Interviewer: The target is a PsbP C-terminal domain-containing protein from an Elusimicrobiota bacterium: MMKKVWWVVLAAAAASGCFMKKSEFTAYSLASAKFSVEYPAGWTVIENEAGFNPGVMFLAPPPQGKRAVRRSLTVDFYPKGNTQYSSIEDYVSSHTRPGPDRSSEPLKPAAVAGIAGQELVYRKPLPQSPEFAPKGTLVTKVRLFAANDGFFALADAVPEGSPADEGGAFAKLTASFKLAK

The starting design is a 68-residue minibinder: MSFKEFSEFALEDFVELLEEKGKKISDVSKEDIKYYVERNFGQNPSMAAFLRSERFDKIIDEFKKKYE

Where do they meet?

Designer: The binder's N-terminus lies along the target strand around Ile46. Helix 1 passes target Arg67, helix 2 meets the target loop from Leu126 to Pro134, and helix 3 sits beside target Phe52. All structures and binding changes here are computed, not measured.

Interviewer: Would the D13Y variant bind better or worse than the start?

Designer: Worse, by prediction. Binder Asp13 forms a salt bridge with target Arg67, which the uncharged tyrosine only grazes. Binder Glu16 loses its bridge to that arginine too.

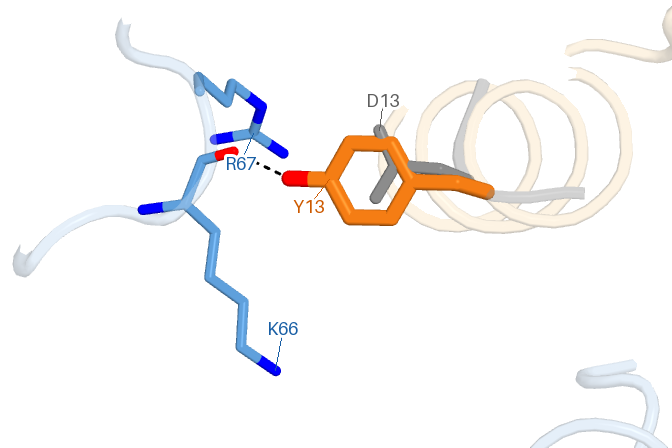
D13Y beside target Lys66 and Arg67, with the old side chain gray, the new one orange and target residues blue. Each close-up shows one of several predicted models, with close polar atoms joined by dashes; only those that persist from model to model count as bonds in the text.

Interviewer: Is E20D/R39M a neutral change?

Designer: No, it's predicted to be detrimental. The shorter Asp20 no longer reaches target Arg67. Met39 still lies against the target loop but cannot make arginine's hydrogen bonds to the backbone of Pro127 and Pro134.

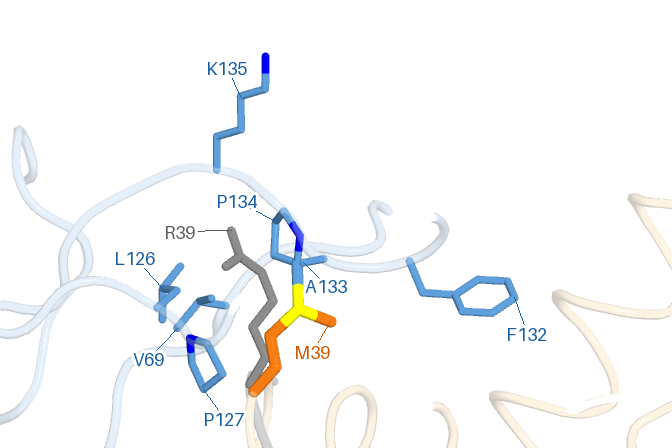
R39M near target Leu126, Pro127, Ala133 and Pro134.

Interviewer: Does Y36E improve recognition of the target?

Designer: No, modelled recognition worsens. Glutamate still touches target Phe132, but a charged group probably suits that ring less than tyrosine does. Binder Val28 also loses contact with it.

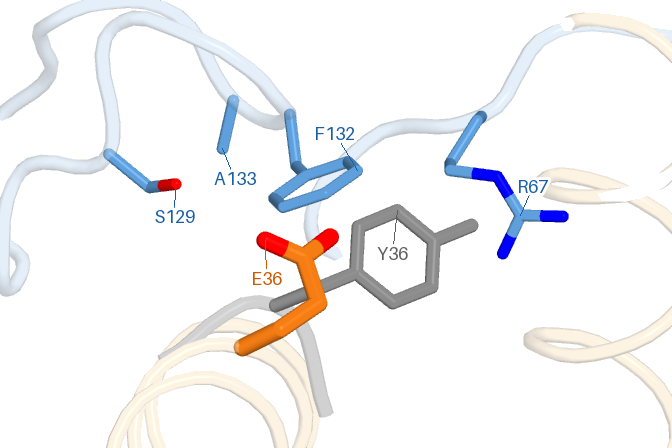
Y36E near target Ser129, Phe132 and Ala133.

Interviewer: Would D13R/L18D bind better or worse?

Designer: It's expected to bind worse. Arg13 gives up the salt bridge to target Arg67, while position 18 trades packing against target Phe132 for a new bridge to Arg67. Binder Glu16 and Glu20 both lose theirs.

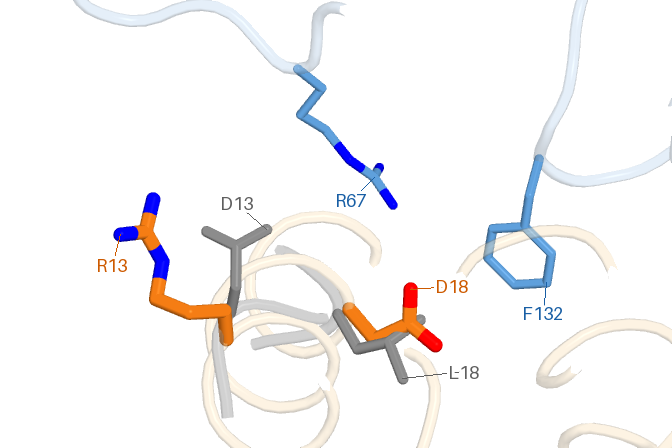
D13R/L18D with target Arg67 and Phe132.

Interviewer: Is A49R neutral for binding?

Designer: No, it's predicted to be beneficial. Ala49 in helix 3 hardly reaches target Phe52, whereas arginine rests against both Phe52 and Gln84, so the added reach probably helps. This becomes the best design so far, and A49R carries forward.

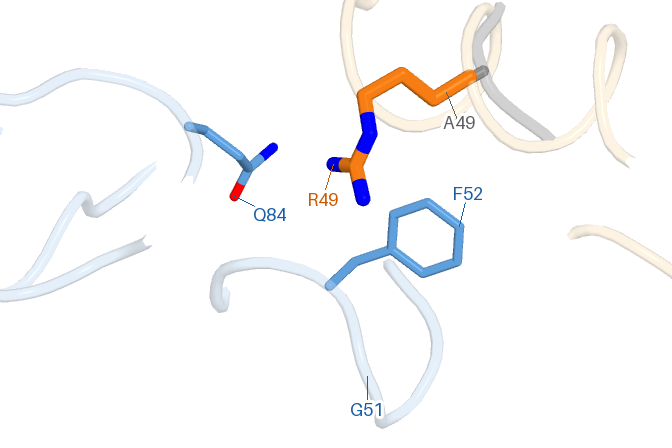
A49R with target Gly51, Phe52 and Gln84.

Interviewer: Does D32N/R49W improve recognition?

Designer: No, predicted recognition worsens. Trp49 keeps target Phe52 but loses Gln84. Binder Asp32 lies against target Phe132, whereas Asn32 merely brushes Ser129. Either substitution could be responsible.

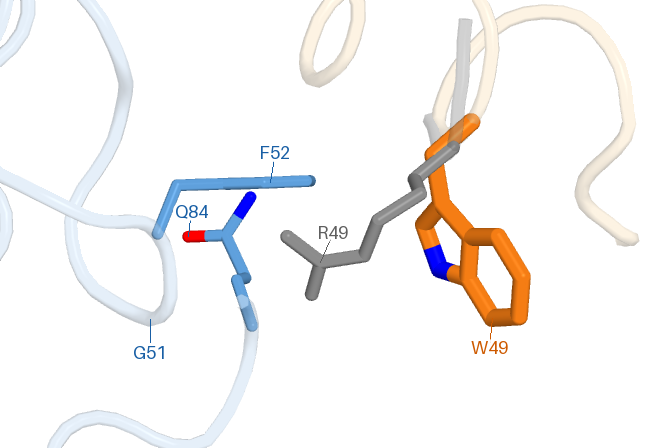
R49W with target Gly51, Phe52 and Gln84.

Interviewer: Would E20A/V28Y bind better or worse than the best design so far?

Designer: Worse, as modelled. Tyr28, in a binder loop, keeps valine's contact with target Phe132 and adds a hydrogen bond to Glu131. But Ala20 cannot bridge to target Arg67, a loss that may outweigh the gain.

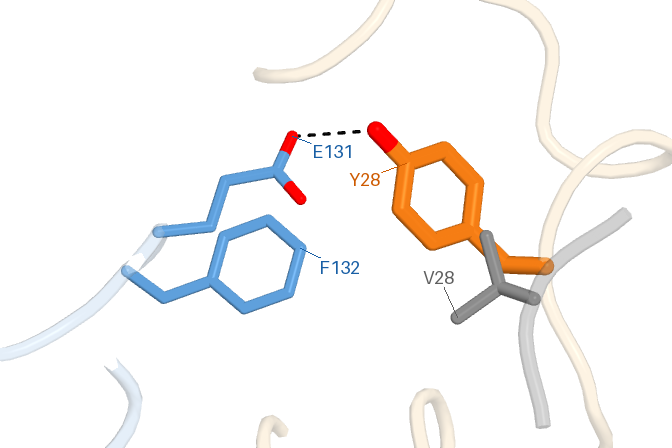
V28Y with target Glu131 and Phe132.

Interviewer: Is F3A/F50M a neutral change?

Designer: No, it harms predicted binding. Binder Phe3 nestles against target Ile46, Asn48, Glu49 and Phe52, and binder Phe50 also meets Phe52. Neither replacement holds a lasting contact.

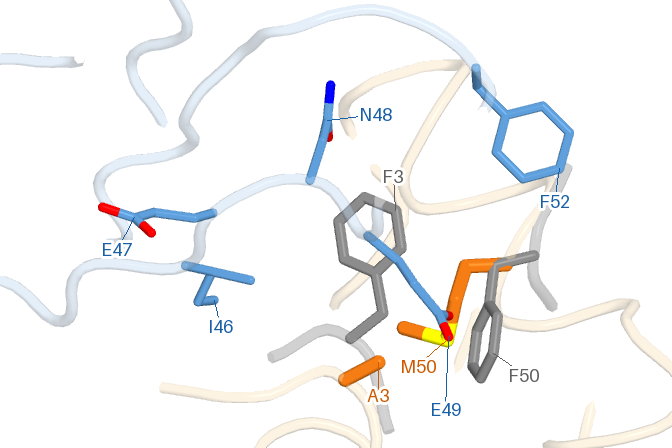
F3A/F50M with target Ile46, Asn48, Glu49 and Phe52.

Interviewer: Does K4Q/R39L confer better recognition?

Designer: No, computed recognition is far worse. Leu39 touches target Leu126 and Pro127 but lacks arginine's wider packing and both its hydrogen bonds to the loop. Position 4 also loses a backbone hydrogen bond to target Glu49.

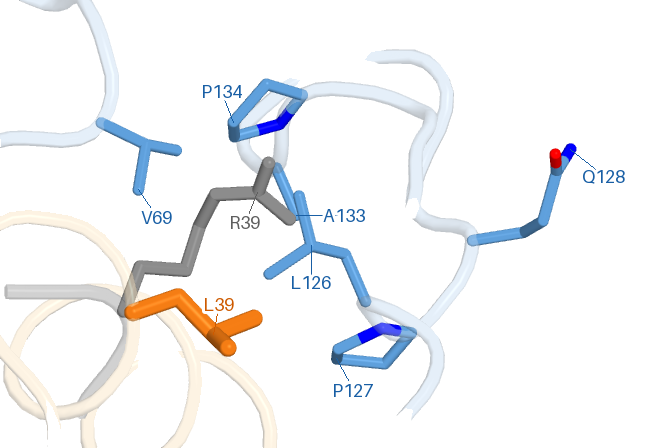
R39L near target Val69, Leu126, Pro127 and Pro134.

Interviewer: Would F14Y/R39Y bind better or worse?

Designer: The prediction is worse. Binder Phe14 sits against target Phe132, while Tyr14 only skims Glu131. Tyr39 keeps target Val69, Pro127 and Pro134, but without arginine's hydrogen bonds.

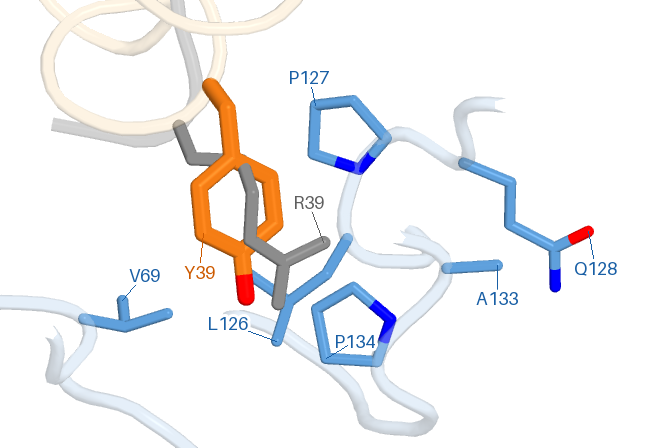
R39Y near target Val69, Pro127 and Pro134.

Interviewer: Is L17I neutral?

Designer: No, it's expected to be detrimental. Binder Leu17 leans on target Arg67, which isoleucine, branching nearer the backbone, scarcely reaches. Binder Asp13 and Glu16 lose their salt bridges, suggesting that leucine holds the arginine in place for them.

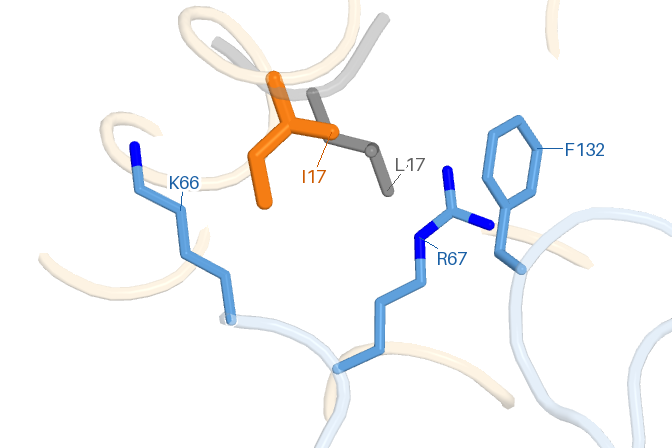
L17I with target Lys66, Arg67 and Phe132.

Interviewer: Does R39Y/S46N improve recognition?

Designer: Yes, predicted recognition improves. Tyr39 loses target Pro127 but keeps Val69, Leu126, Ala133 and the hydrogen bond to Pro134's backbone. Asn46 retains serine's contacts with target Phe52 and Asn53 and adds a hydrogen bond to Gln84. Neither substitution appears alone, so the credit goes to the pair, which joins A49R in the best design so far.

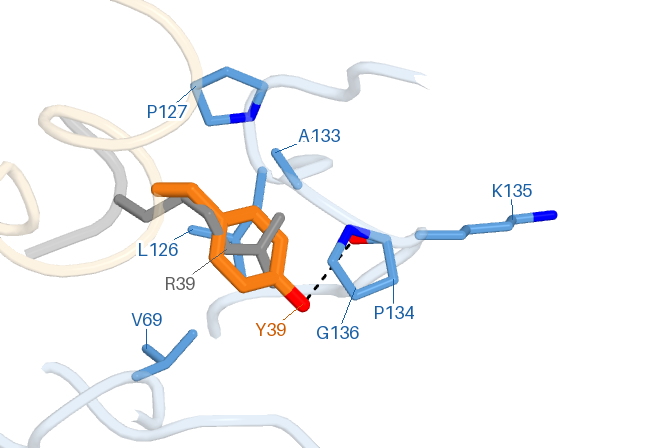
R39Y near target Val69, Leu126, Ala133 and Pro134.

Interviewer: Would N40L bind better or worse than that design?

Designer: Worse, by prediction. Asn40 in helix 2 lightly touches target residues 67 to 70 and Phe132, while leucine settles against Ala68. The contacts don't explain the decline.

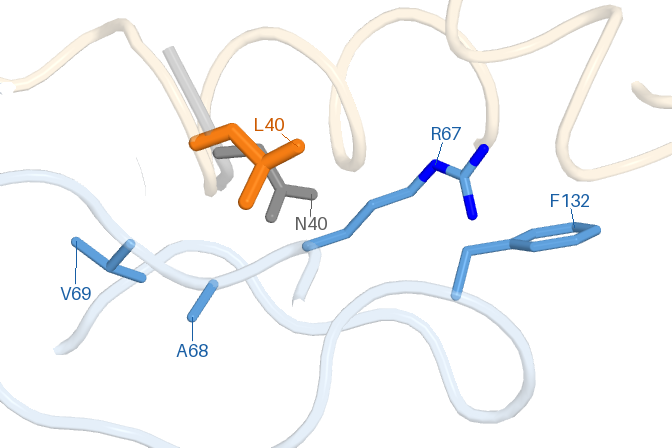
N40L with target Arg67, Ala68, Val69 and Phe132.

Interviewer: Is F14Y/Y35Q a neutral change?

Designer: No, it's predicted to be strongly detrimental. Position 14 again loses target Phe132. Binder Tyr35 covers target Pro127, Gln128 and Ser129, whereas glutamine makes only glancing contact with that loop.

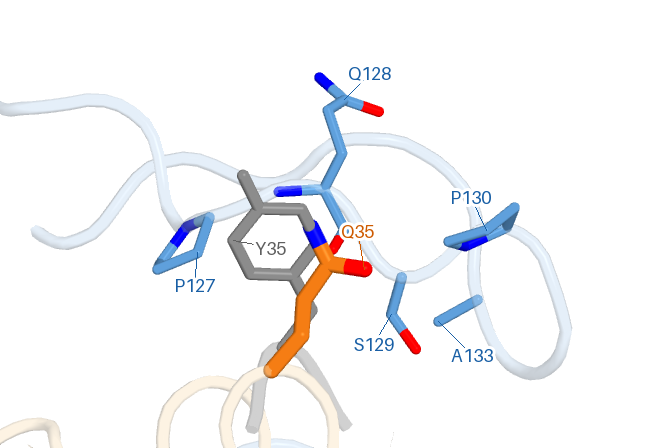
Y35Q near target Pro127, Gln128, Ser129 and Pro130.

Interviewer: Does F3Q improve recognition?

Designer: No, modelled recognition worsens greatly. Glutamine keeps none of the ring's contacts around target Ile46, and binder Met1 loses a backbone hydrogen bond to target Glu47. The ring probably anchors the binder's N-terminus.

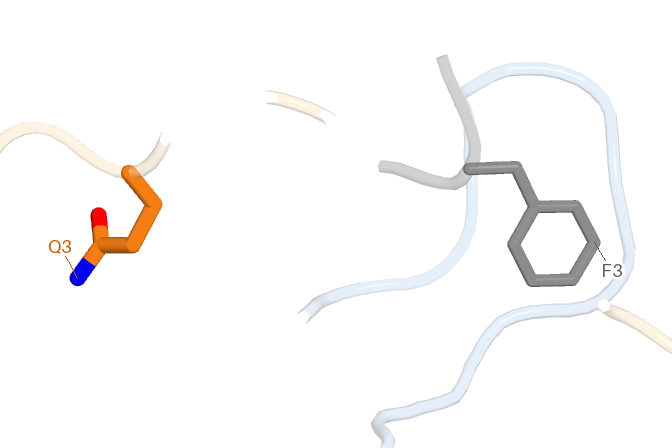
F3Q, with the old binder laid onto the new pose.

Interviewer: Would F3Q/D32E bind better or worse?

Designer: Far worse, as computed. The ring's packing is gone again. Binder Asp32's hydrogen bond to target Ser129 and contact with Phe132 also go, and the longer Glu32 sits near target Glu131, where like charges may repel.

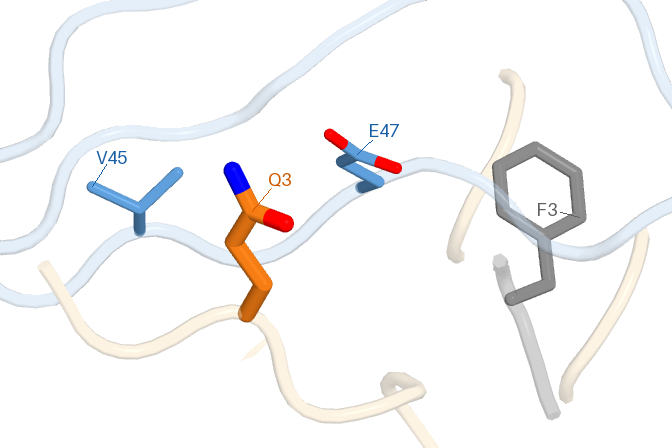
F3Q near target Val45 and Glu47, with the old binder laid onto the new pose.

Interviewer: Is N40L/F41Y neutral for binding?

Designer: No, it's predicted to be beneficial, and both substitutions are kept. Leu40 again meets target Ala68. Binder Phe41 only grazes target Met57 and Arg70, while Tyr41 packs against Leu59. Since N40L alone fares worse, F41Y appears to supply the gain, at least alongside Leu40. Phe41 also reaches Leu59 in some poorer variants, so that contact may not be the whole reason.

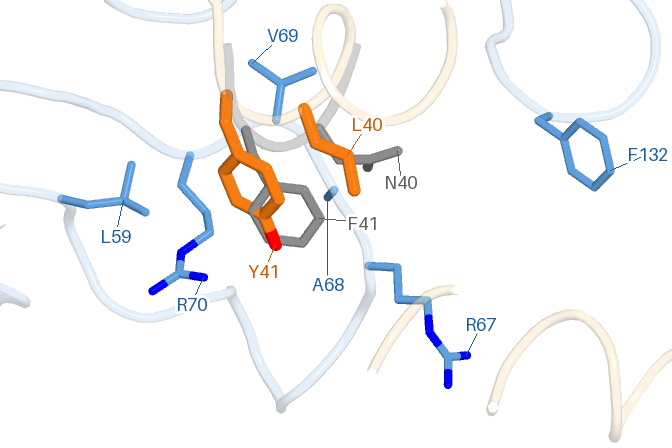
N40L/F41Y with target Leu59, Ala68 and Arg70.

Interviewer: Which design is best overall?

Designer: The one carrying R39Y/N40L/F41Y/S46N/A49R, predicted to bind far better than the start, with a confidently modelled interface: MSFKEFSEFALEDFVELLEEKGKKISDVSKEDIKYYVEYLYGQNPNMARFLRSERFDKIIDEFKKKYE

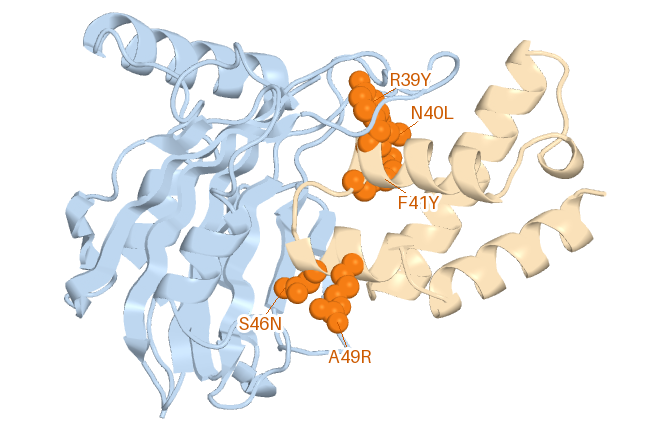
The final complex, with the target pale blue, the binder pale orange and side chains that differ from the start as orange spheres.

Interviewer: What does this target want from a binder?

Designer: The predictions favor phenylalanine at binder position 3, against target Ile46, and acids at 13, 16 and 20 around target Arg67, supported by leucine at 17. Along the target's Leu126 to Pro134 loop, they favor the binder's rings, Phe14, Tyr35 and Tyr36, with tyrosine or arginine at 39 offering broad packing and a hydrogen bond donor.

They also favor binder Tyr41 paired with Leu40, and polar side chains with more reach in helix 3. In the final model, binder Asn46 hydrogen-bonds to target Asp76 and Tyr78, and binder Arg49 to target Gln84.

They argue against replacing those rings with small or polar side chains, removing the acids facing target Arg67, and introducing Leu40 alone. Aliphatic residues at binder position 39 and tyrosine at 14 also look unfavorable, though each appears only alongside another substitution.